Editing a nanobody against the U8 snoRNA-decapping enzyme

The starting design is a nanobody that meets the U8 snoRNA-decapping enzyme with all three CDR loops and part of its framework, lying across a helix and neighboring loops. Both the poses and the effects described here are computed, by predicting structures and evaluating their interfaces, rather than measured.

Target: MEKIDFGTRSTRADFAFCWIFARDCTPYSGYDDQLGIDKVNLVLAQLRFDGCIGACGGMVESDDNSLEEAVQREVLEEIGYTVDLTHLKPLLSLRLPSGSHCHSYSYEVDYNELQSIRDGAYRGIHFNPECAGVNLLHISRYTKGYGNECGYNVLLEQHWSGTSKEEFMYLVETENLLISYLKE

Starting nanobody: EVQLQASGGGFVQPGGSLRLSCAASGATSGVLYMGWFRQAPGKEREFVSAILANDSDTHYYADSVKGRFTISRDNSKNTVYLQMNSLRAEDTATYYCAWRFRLSDGTKKNYWGQGTQVTVSS

In silico complex, binder last:
Amino acid sequence: MEKIDFGTRSTRADFAFCWIFARDCTPYSGYDDQLGIDKVNLVLAQLRFDGCIGACGGMVESDDNSLEEAVQREVLEEIGYTVDLTHLKPLLSLRLPSGSHCHSYSYEVDYNELQSIRDGAYRGIHFNPECAGVNLLHISRYTKGYGNECGYNVLLEQHWSGTSKEEFMYLVETENLLISYLKE
Amino acid sequence: EVQLQASGGGFVQPGGSLRLSCAASGATSGVLYMGWFRQAPGKEREFVSAILANDSDTHYYADSVKGRFTISRDNSKNTVYLQMNSLRAEDTATYYCAWRFRLSDGTKKNYWGQGTQVTVSS
């Protein structure tokens, strides 16, 4: 796969995705000292029916007037949330070996809104058929137990859908989301 | 094939109310949700509201209309409604209804109504 200029449409198929995230979250209330973690940035991700991790998104349809409109439709259908088209931020476009293109957006919300989105995701019409659940991924590095590193590196070892791992890593890098609590 | 007839638009003063209707004729099996979109001149089409076909109470609203607009349906008439209260100048647009179906081959398709004009002006 190859990085291309954002929004370059394919002669085959286009796919559009949305990475919803929040900064400076404090989900560990009362556990901060035990875990050695304080605030963390969070990314909403789906656990898909096939067991892979990915963002909300799908194929751009002929009735979509734009990539942003396709994202809004997919997020509504999959997790029952309506993104504001004017707040979608271009992230990455990738050309696949098939010649199709994948376009991803980022969408920043505050921590309270992110929790509301996660809690309401079951209202999406595709939630059970295509999305088995949603999670807030904690973008941190820390140590637990006998010095085993946990957090971000463990997330990267999971099974990711299609181009989702590349998009996720690009989001974390460009938005500077990784917070390290490693002592060494 | 499904055909959609939208109606109920008109002129109203700020703070006024209108009720839009969208009646479907033809085969309605496979419908996923029914909704409303709007488009003001020079702007992109935007989502307004949707209601799921499989549950009479599950519904969605764009943030700009929450608390002012209410979507509902009457299954006996194959009709979806949009009650618009506390209308503002920025609600002025052509309002389109759309019904989204899963077809027998598993693909999805929207059917669109012709649109009805809503104008909010003093």

Numbering runs sequentially along each chain, without an antibody scheme. The nanobody's Y33, R100 and K108 converge on the target's helical E77, while its L32, Y33 and L52 lean against the target's loop residue I125. From the framework, F47 and Y60 cover the target's L76, and R45 pairs with the target's E69. Each mutant is built on and compared with the working design, the best so far.

What happens with Y to F at position 33? The calculation strongly disfavors it. In CDR1, Y33 hydrogen-bonds to the target's E77 and rests against E77 and I125. Phenylalanine keeps the ring but lacks the hydroxyl, and the mutant has no reliable placement on the target, suggesting that the hydrogen bond helps anchor the complex.

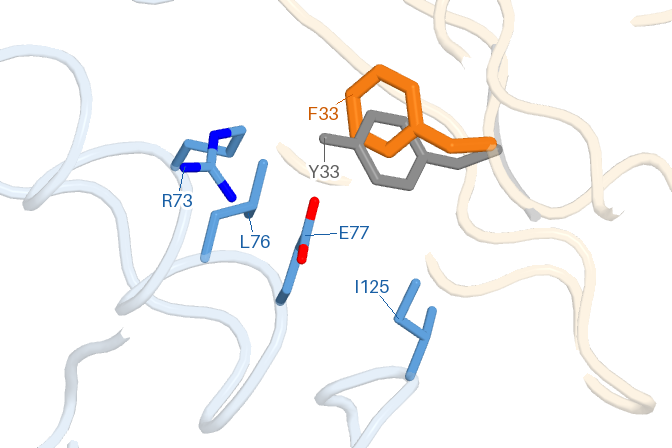
Y to F at position 33, overlaid on the earlier pose near R73, L76, E77 and I125, with the old side chain gray, the new one orange and target residues blue. Dashes in these pictures mark polar contacts in a single prediction; the description keeps to bonds found in a majority of the models.

How does K to F at position 108 fare? It is predicted to be very damaging. K108, in CDR3, forms a salt bridge with the target's E77. An uncharged ring cannot replace that attraction, which may be why the model finds no convincing pose.

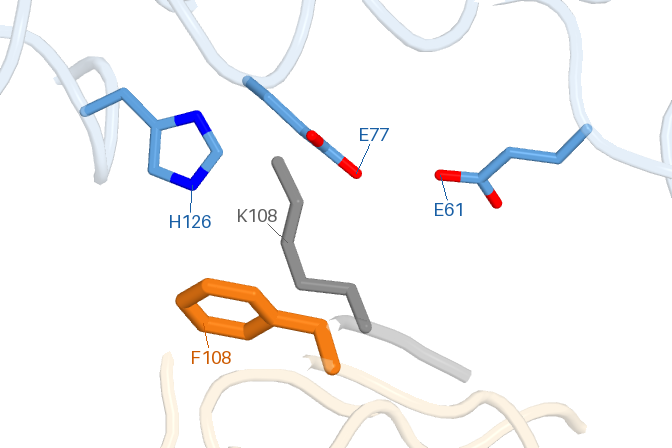
K to F at position 108, overlaid on the earlier pose beside the target's E61, E77 and H126.

What about L to I at position 52 with T to P at position 58? By the model, this mutant is much less likely to bind. Both sit in CDR2, where L52 touches the target's I125 and T58 only grazes its R123. No dependable pose emerges. Isoleucine branches closer to the backbone and proline restricts the backbone itself, so either could be responsible.

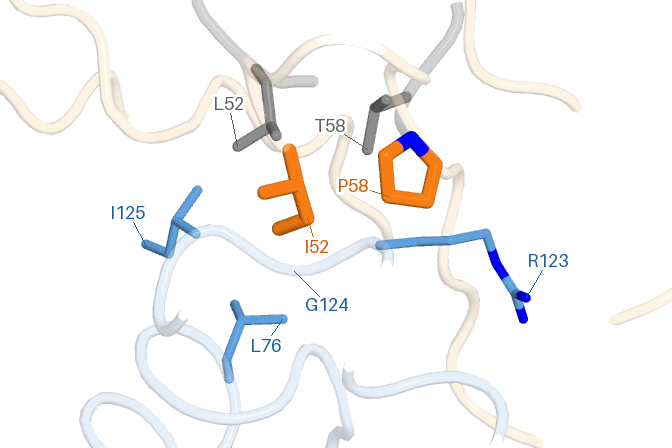
L to I at position 52 and T to P at position 58, near the target's L76, R123, G124 and I125.

What comes of pairing Y to F at position 33 with R to S at position 100? The pair is expected to hurt badly. R100, in CDR3, forms salt bridges with the target's E61 and E77, though it also lies near the like-charged R73. Serine has neither its charge nor its reach, and the pose becomes uncertain. Since phenylalanine at 33 is damaging alone, serine's share is unclear.

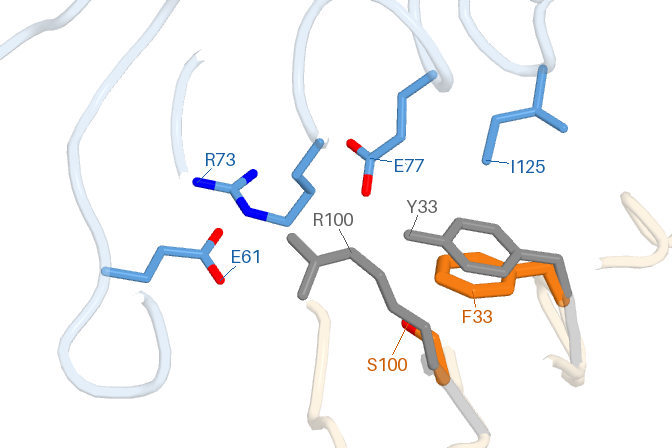
Y to F at position 33 and R to S at position 100, overlaid on the earlier pose by the target's E61, R73, E77 and I125.

And R to K at position 100 with N to L at position 110? These are heavily disfavored, leaving no trustworthy pose. Lysine keeps the charge but lacks arginine's broad, flat tip, which can span neighboring carboxylates. Leucine, also in CDR3, replaces an asparagine that just brushes the target's D63. Their effects cannot be separated.

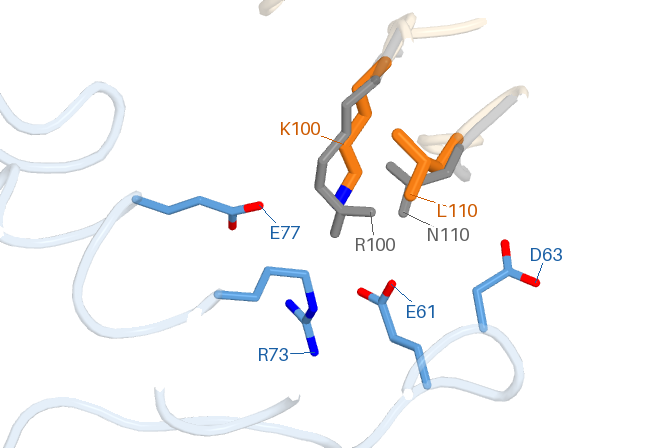
R to K at position 100 and N to L at position 110, overlaid on the earlier pose by the target's E61, D63, R73 and E77.

How do Y to H at position 33 and R to A at position 100 perform together? The prediction is severe damage. Both original residues engage the target's E77; histidine is shorter than tyrosine, and alanine cannot form a salt bridge. Either loss might explain why the nanobody no longer settles into a clear position.

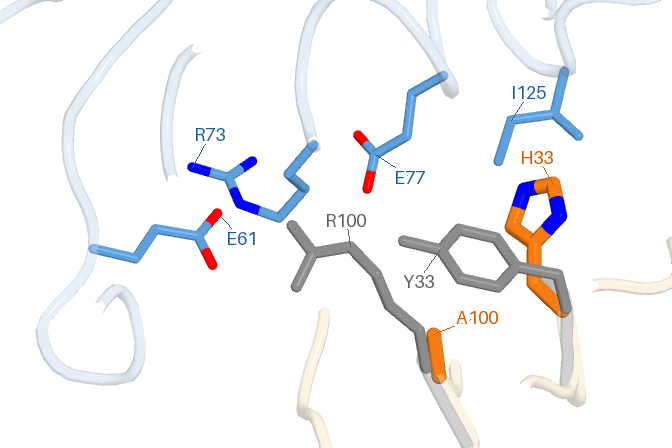
Y to H at position 33 and R to A at position 100, overlaid on the earlier pose by the target's E61, R73, E77 and I125.

What does L to D at position 52 do? Binding becomes far less likely, according to the model, and no credible pose remains. Leucine offers the target's I125 a greasy partner, whereas aspartate brings a charge that prefers water. This spot appears to need a nonpolar fit.

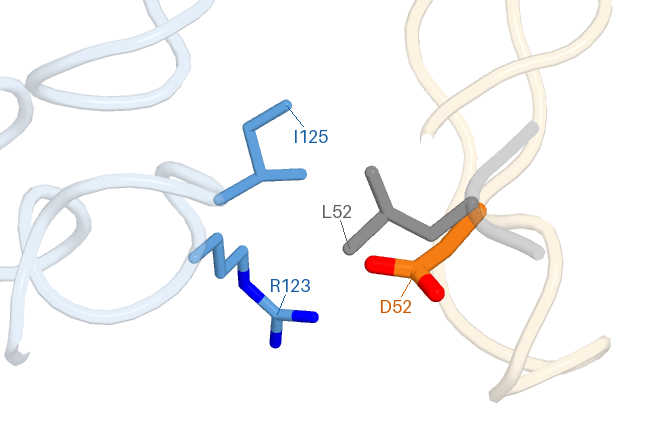
L to D at position 52, overlaid on the earlier pose near the target's R123 and I125.

Where does R to K at position 102 lead? It is predicted to be advantageous, and this mutant becomes the working design. R102, in CDR3, only skims the target's H126, and the lysine has no consistent target contact. The nanobody's K108 now hydrogen-bonds to and rests against H126, but the contacts at 102 itself do not explain the gain.

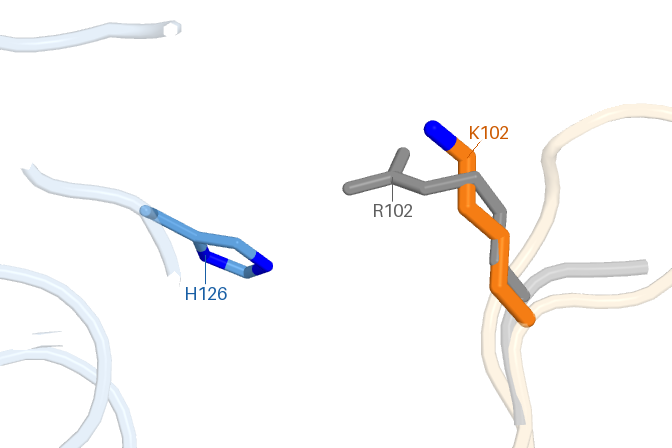
R to K at position 102, beside the target's H126.

With K102 in place, what follows from K to L at position 108 and N to S at position 110? The calculation disfavors them by a wide margin. The nanobody adopts a different pose, in which L108 lies against the target's E130 and S110 touches and hydrogen-bonds to E77. Lysine's salt bridge to E77 and its contacts with H126 are gone. A neutral hydrogen bond may be a poor substitute, though neither edit is isolated here.

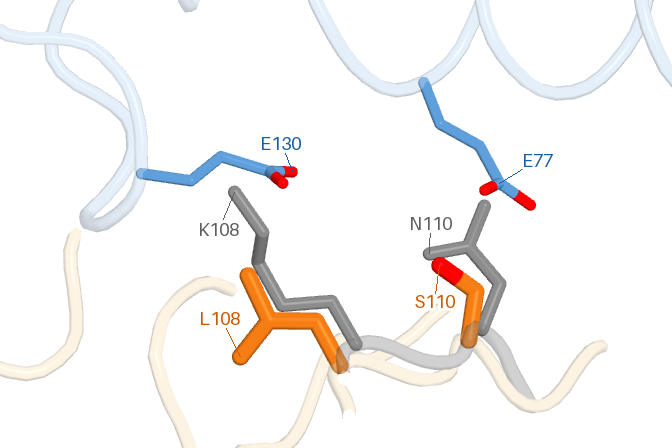
K to L at position 108 and N to S at position 110, with the old binder overlaid on the new pose near the target's E77 and E130.

What is the effect of R to S at position 100 alone? It is expected to hurt greatly. Even with Y33 intact, the model cannot place this mutant with confidence. Arginine's salt bridges to the target's E61 and E77 seem to outweigh any repulsion from R73.

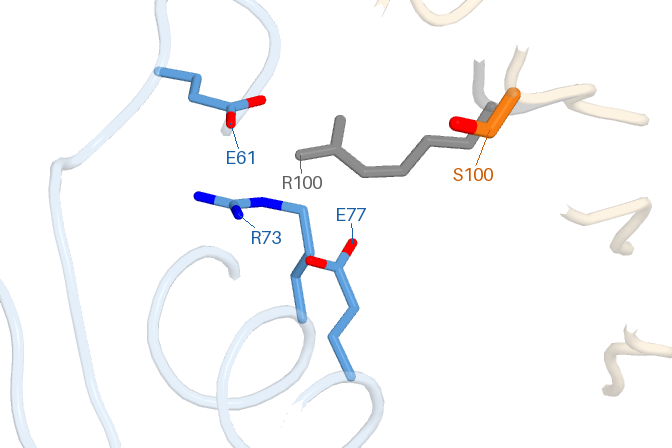
R to S at position 100, overlaid on the earlier pose by the target's E61, R73 and E77.

How about D to N at position 55 with N to F at position 110? The calculation favors the pair, and both edits join K102 in the working design. Position 55, in CDR2, has no lasting target contact before or after. F110 lies against the target's D63 and R73, where asparagine hardly reached D63. The nanobody's R100 loses its close packing against E77 but keeps its salt bridges. The ring's added contact is a plausible source of the gain, although removing the charge at 55 could also contribute.

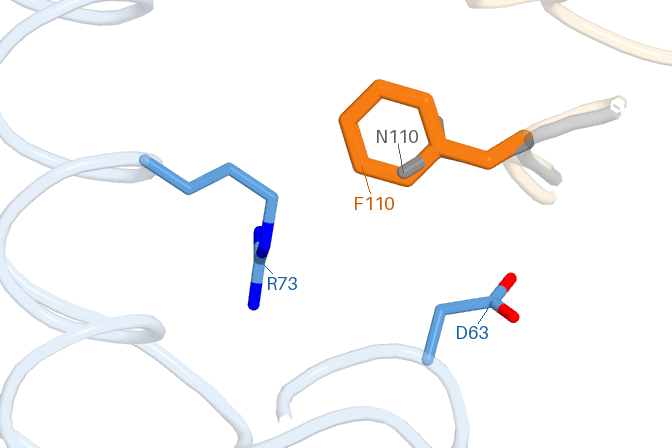
N to F at position 110, beside the target's D63 and R73.

What does Y to H at position 33 do on this background? It is predicted to be highly damaging, with no well-defined pose. Histidine can form hydrogen bonds, but probably cannot reach the target's E77 while covering I125 as tyrosine does.

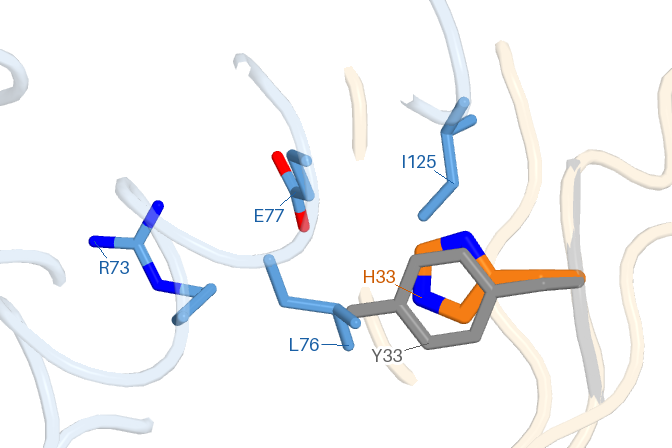
Y to H at position 33, overlaid on the earlier pose near the target's R73, L76, E77 and I125.

What about F to Q at position 110? By the model, the mutant is far less likely to bind, and its placement is unreliable. Flexible, polar glutamine replaces the flat surface set against the target's D63 and R73. This supports a role for the ring, though it cannot be the whole story, since earlier designs hold a pose with asparagine here.

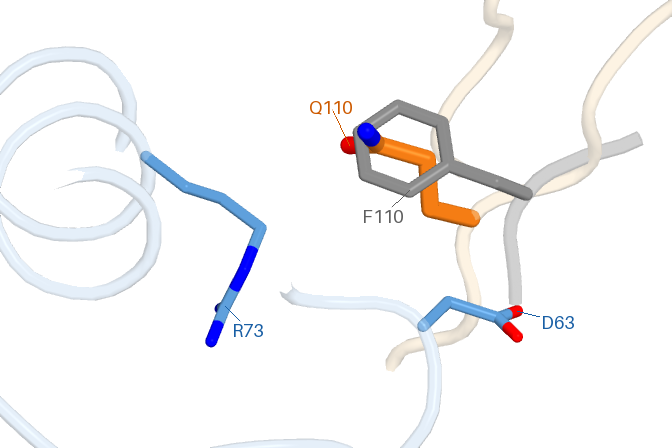
F to Q at position 110, beside the target's D63 and R73.

How does Y to F at position 33 combine with T to I at position 58? The combination is strongly disfavored and yields no firm pose. Losing tyrosine's hydrogen bond to the target's E77 may be enough, so little can be said about isoleucine at a position only fleetingly in touch with the target's R123.

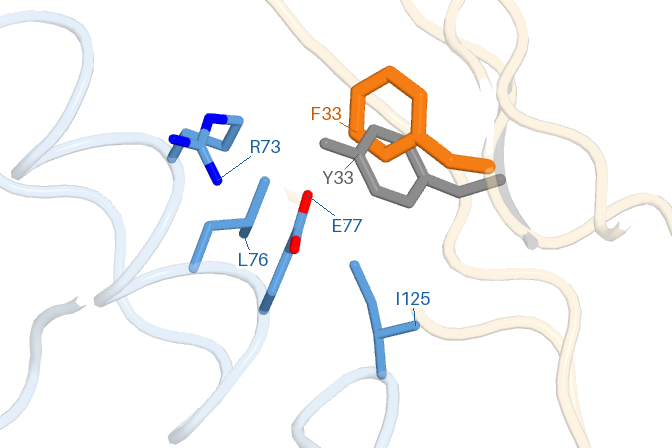
Y to F at position 33, overlaid on the earlier pose near the target's R73, L76, E77 and I125.

What results from Y to W at position 33 and R to Y at position 100? Together they are expected to hurt substantially, and the pose is left in doubt. Tryptophan is bulkier and holds its hydrogen-bond donor elsewhere, while tyrosine lacks the charge that pairs with the target's E61 and E77. Either could disrupt this acidic patch's fit with the nanobody.

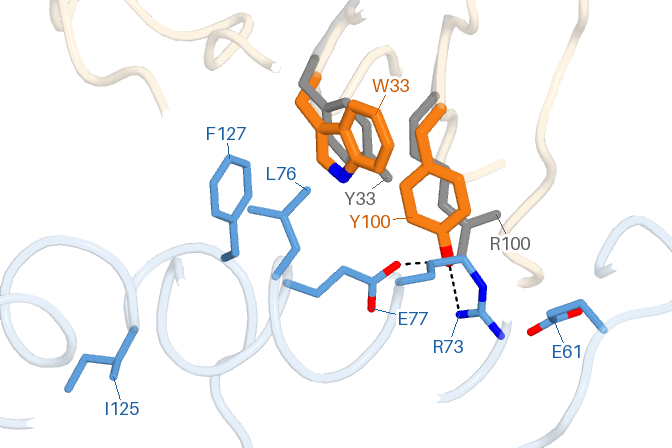
Y to W at position 33 and R to Y at position 100, near the target's E61, R73, L76, E77, I125 and F127.

And L to V at position 32 with L to H at position 52? The predicted damage is large, with no dependable pose. L32, in CDR1, now only lightly meets the target's I125 and H126, while L52 still rests on I125. A more polar histidine at 52 may suit that surface poorly, but the shorter valine could share the blame.

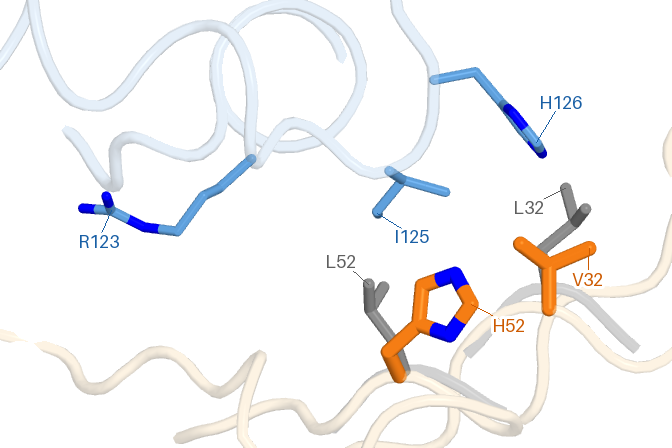
L to V at position 32 and L to H at position 52, overlaid on the earlier pose near the target's R123, I125 and H126.

The best design overall carries R to K at position 102, D to N at position 55 and N to F at position 110. The calculation favors it greatly over the start, with moderate confidence in its interface.

Final nanobody: EVQLQASGGGFVQPGGSLRLSCAASGATSGVLYMGWFRQAPGKEREFVSAILANNSDTHYYADSVKGRFTISRDNSKNTVYLQMNSLRAEDTATYYCAWRFKLSDGTKKFYWGQGTQVTVSS

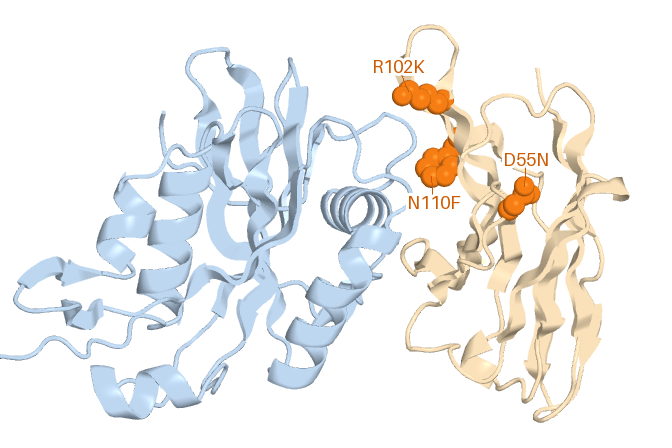
The final complex, with the target pale blue, the nanobody pale orange and side chains that differ from the start as orange spheres.

For this target, the predictions favor surrounding E77 with a tyrosine at nanobody position 33, an arginine at 100 that also reaches E61, and a positive lysine at 108. They favor leucine at 52 against the target's I125 and phenylalanine at 110 against its D63 and R73. Lysine at 102 and asparagine at 55 belong to the preferred design without steady contacts of their own.

The framework supplies the rest, though it goes untested: F47 and Y60 cover the target's L76, R45 pairs with its E69, and W112 hydrogen-bonds to its D63. The calculations argue against swapping the tyrosine for another ring, removing positive charge beside the target's E77, putting a charge against its I125, or trading the ring at 110 for glutamine.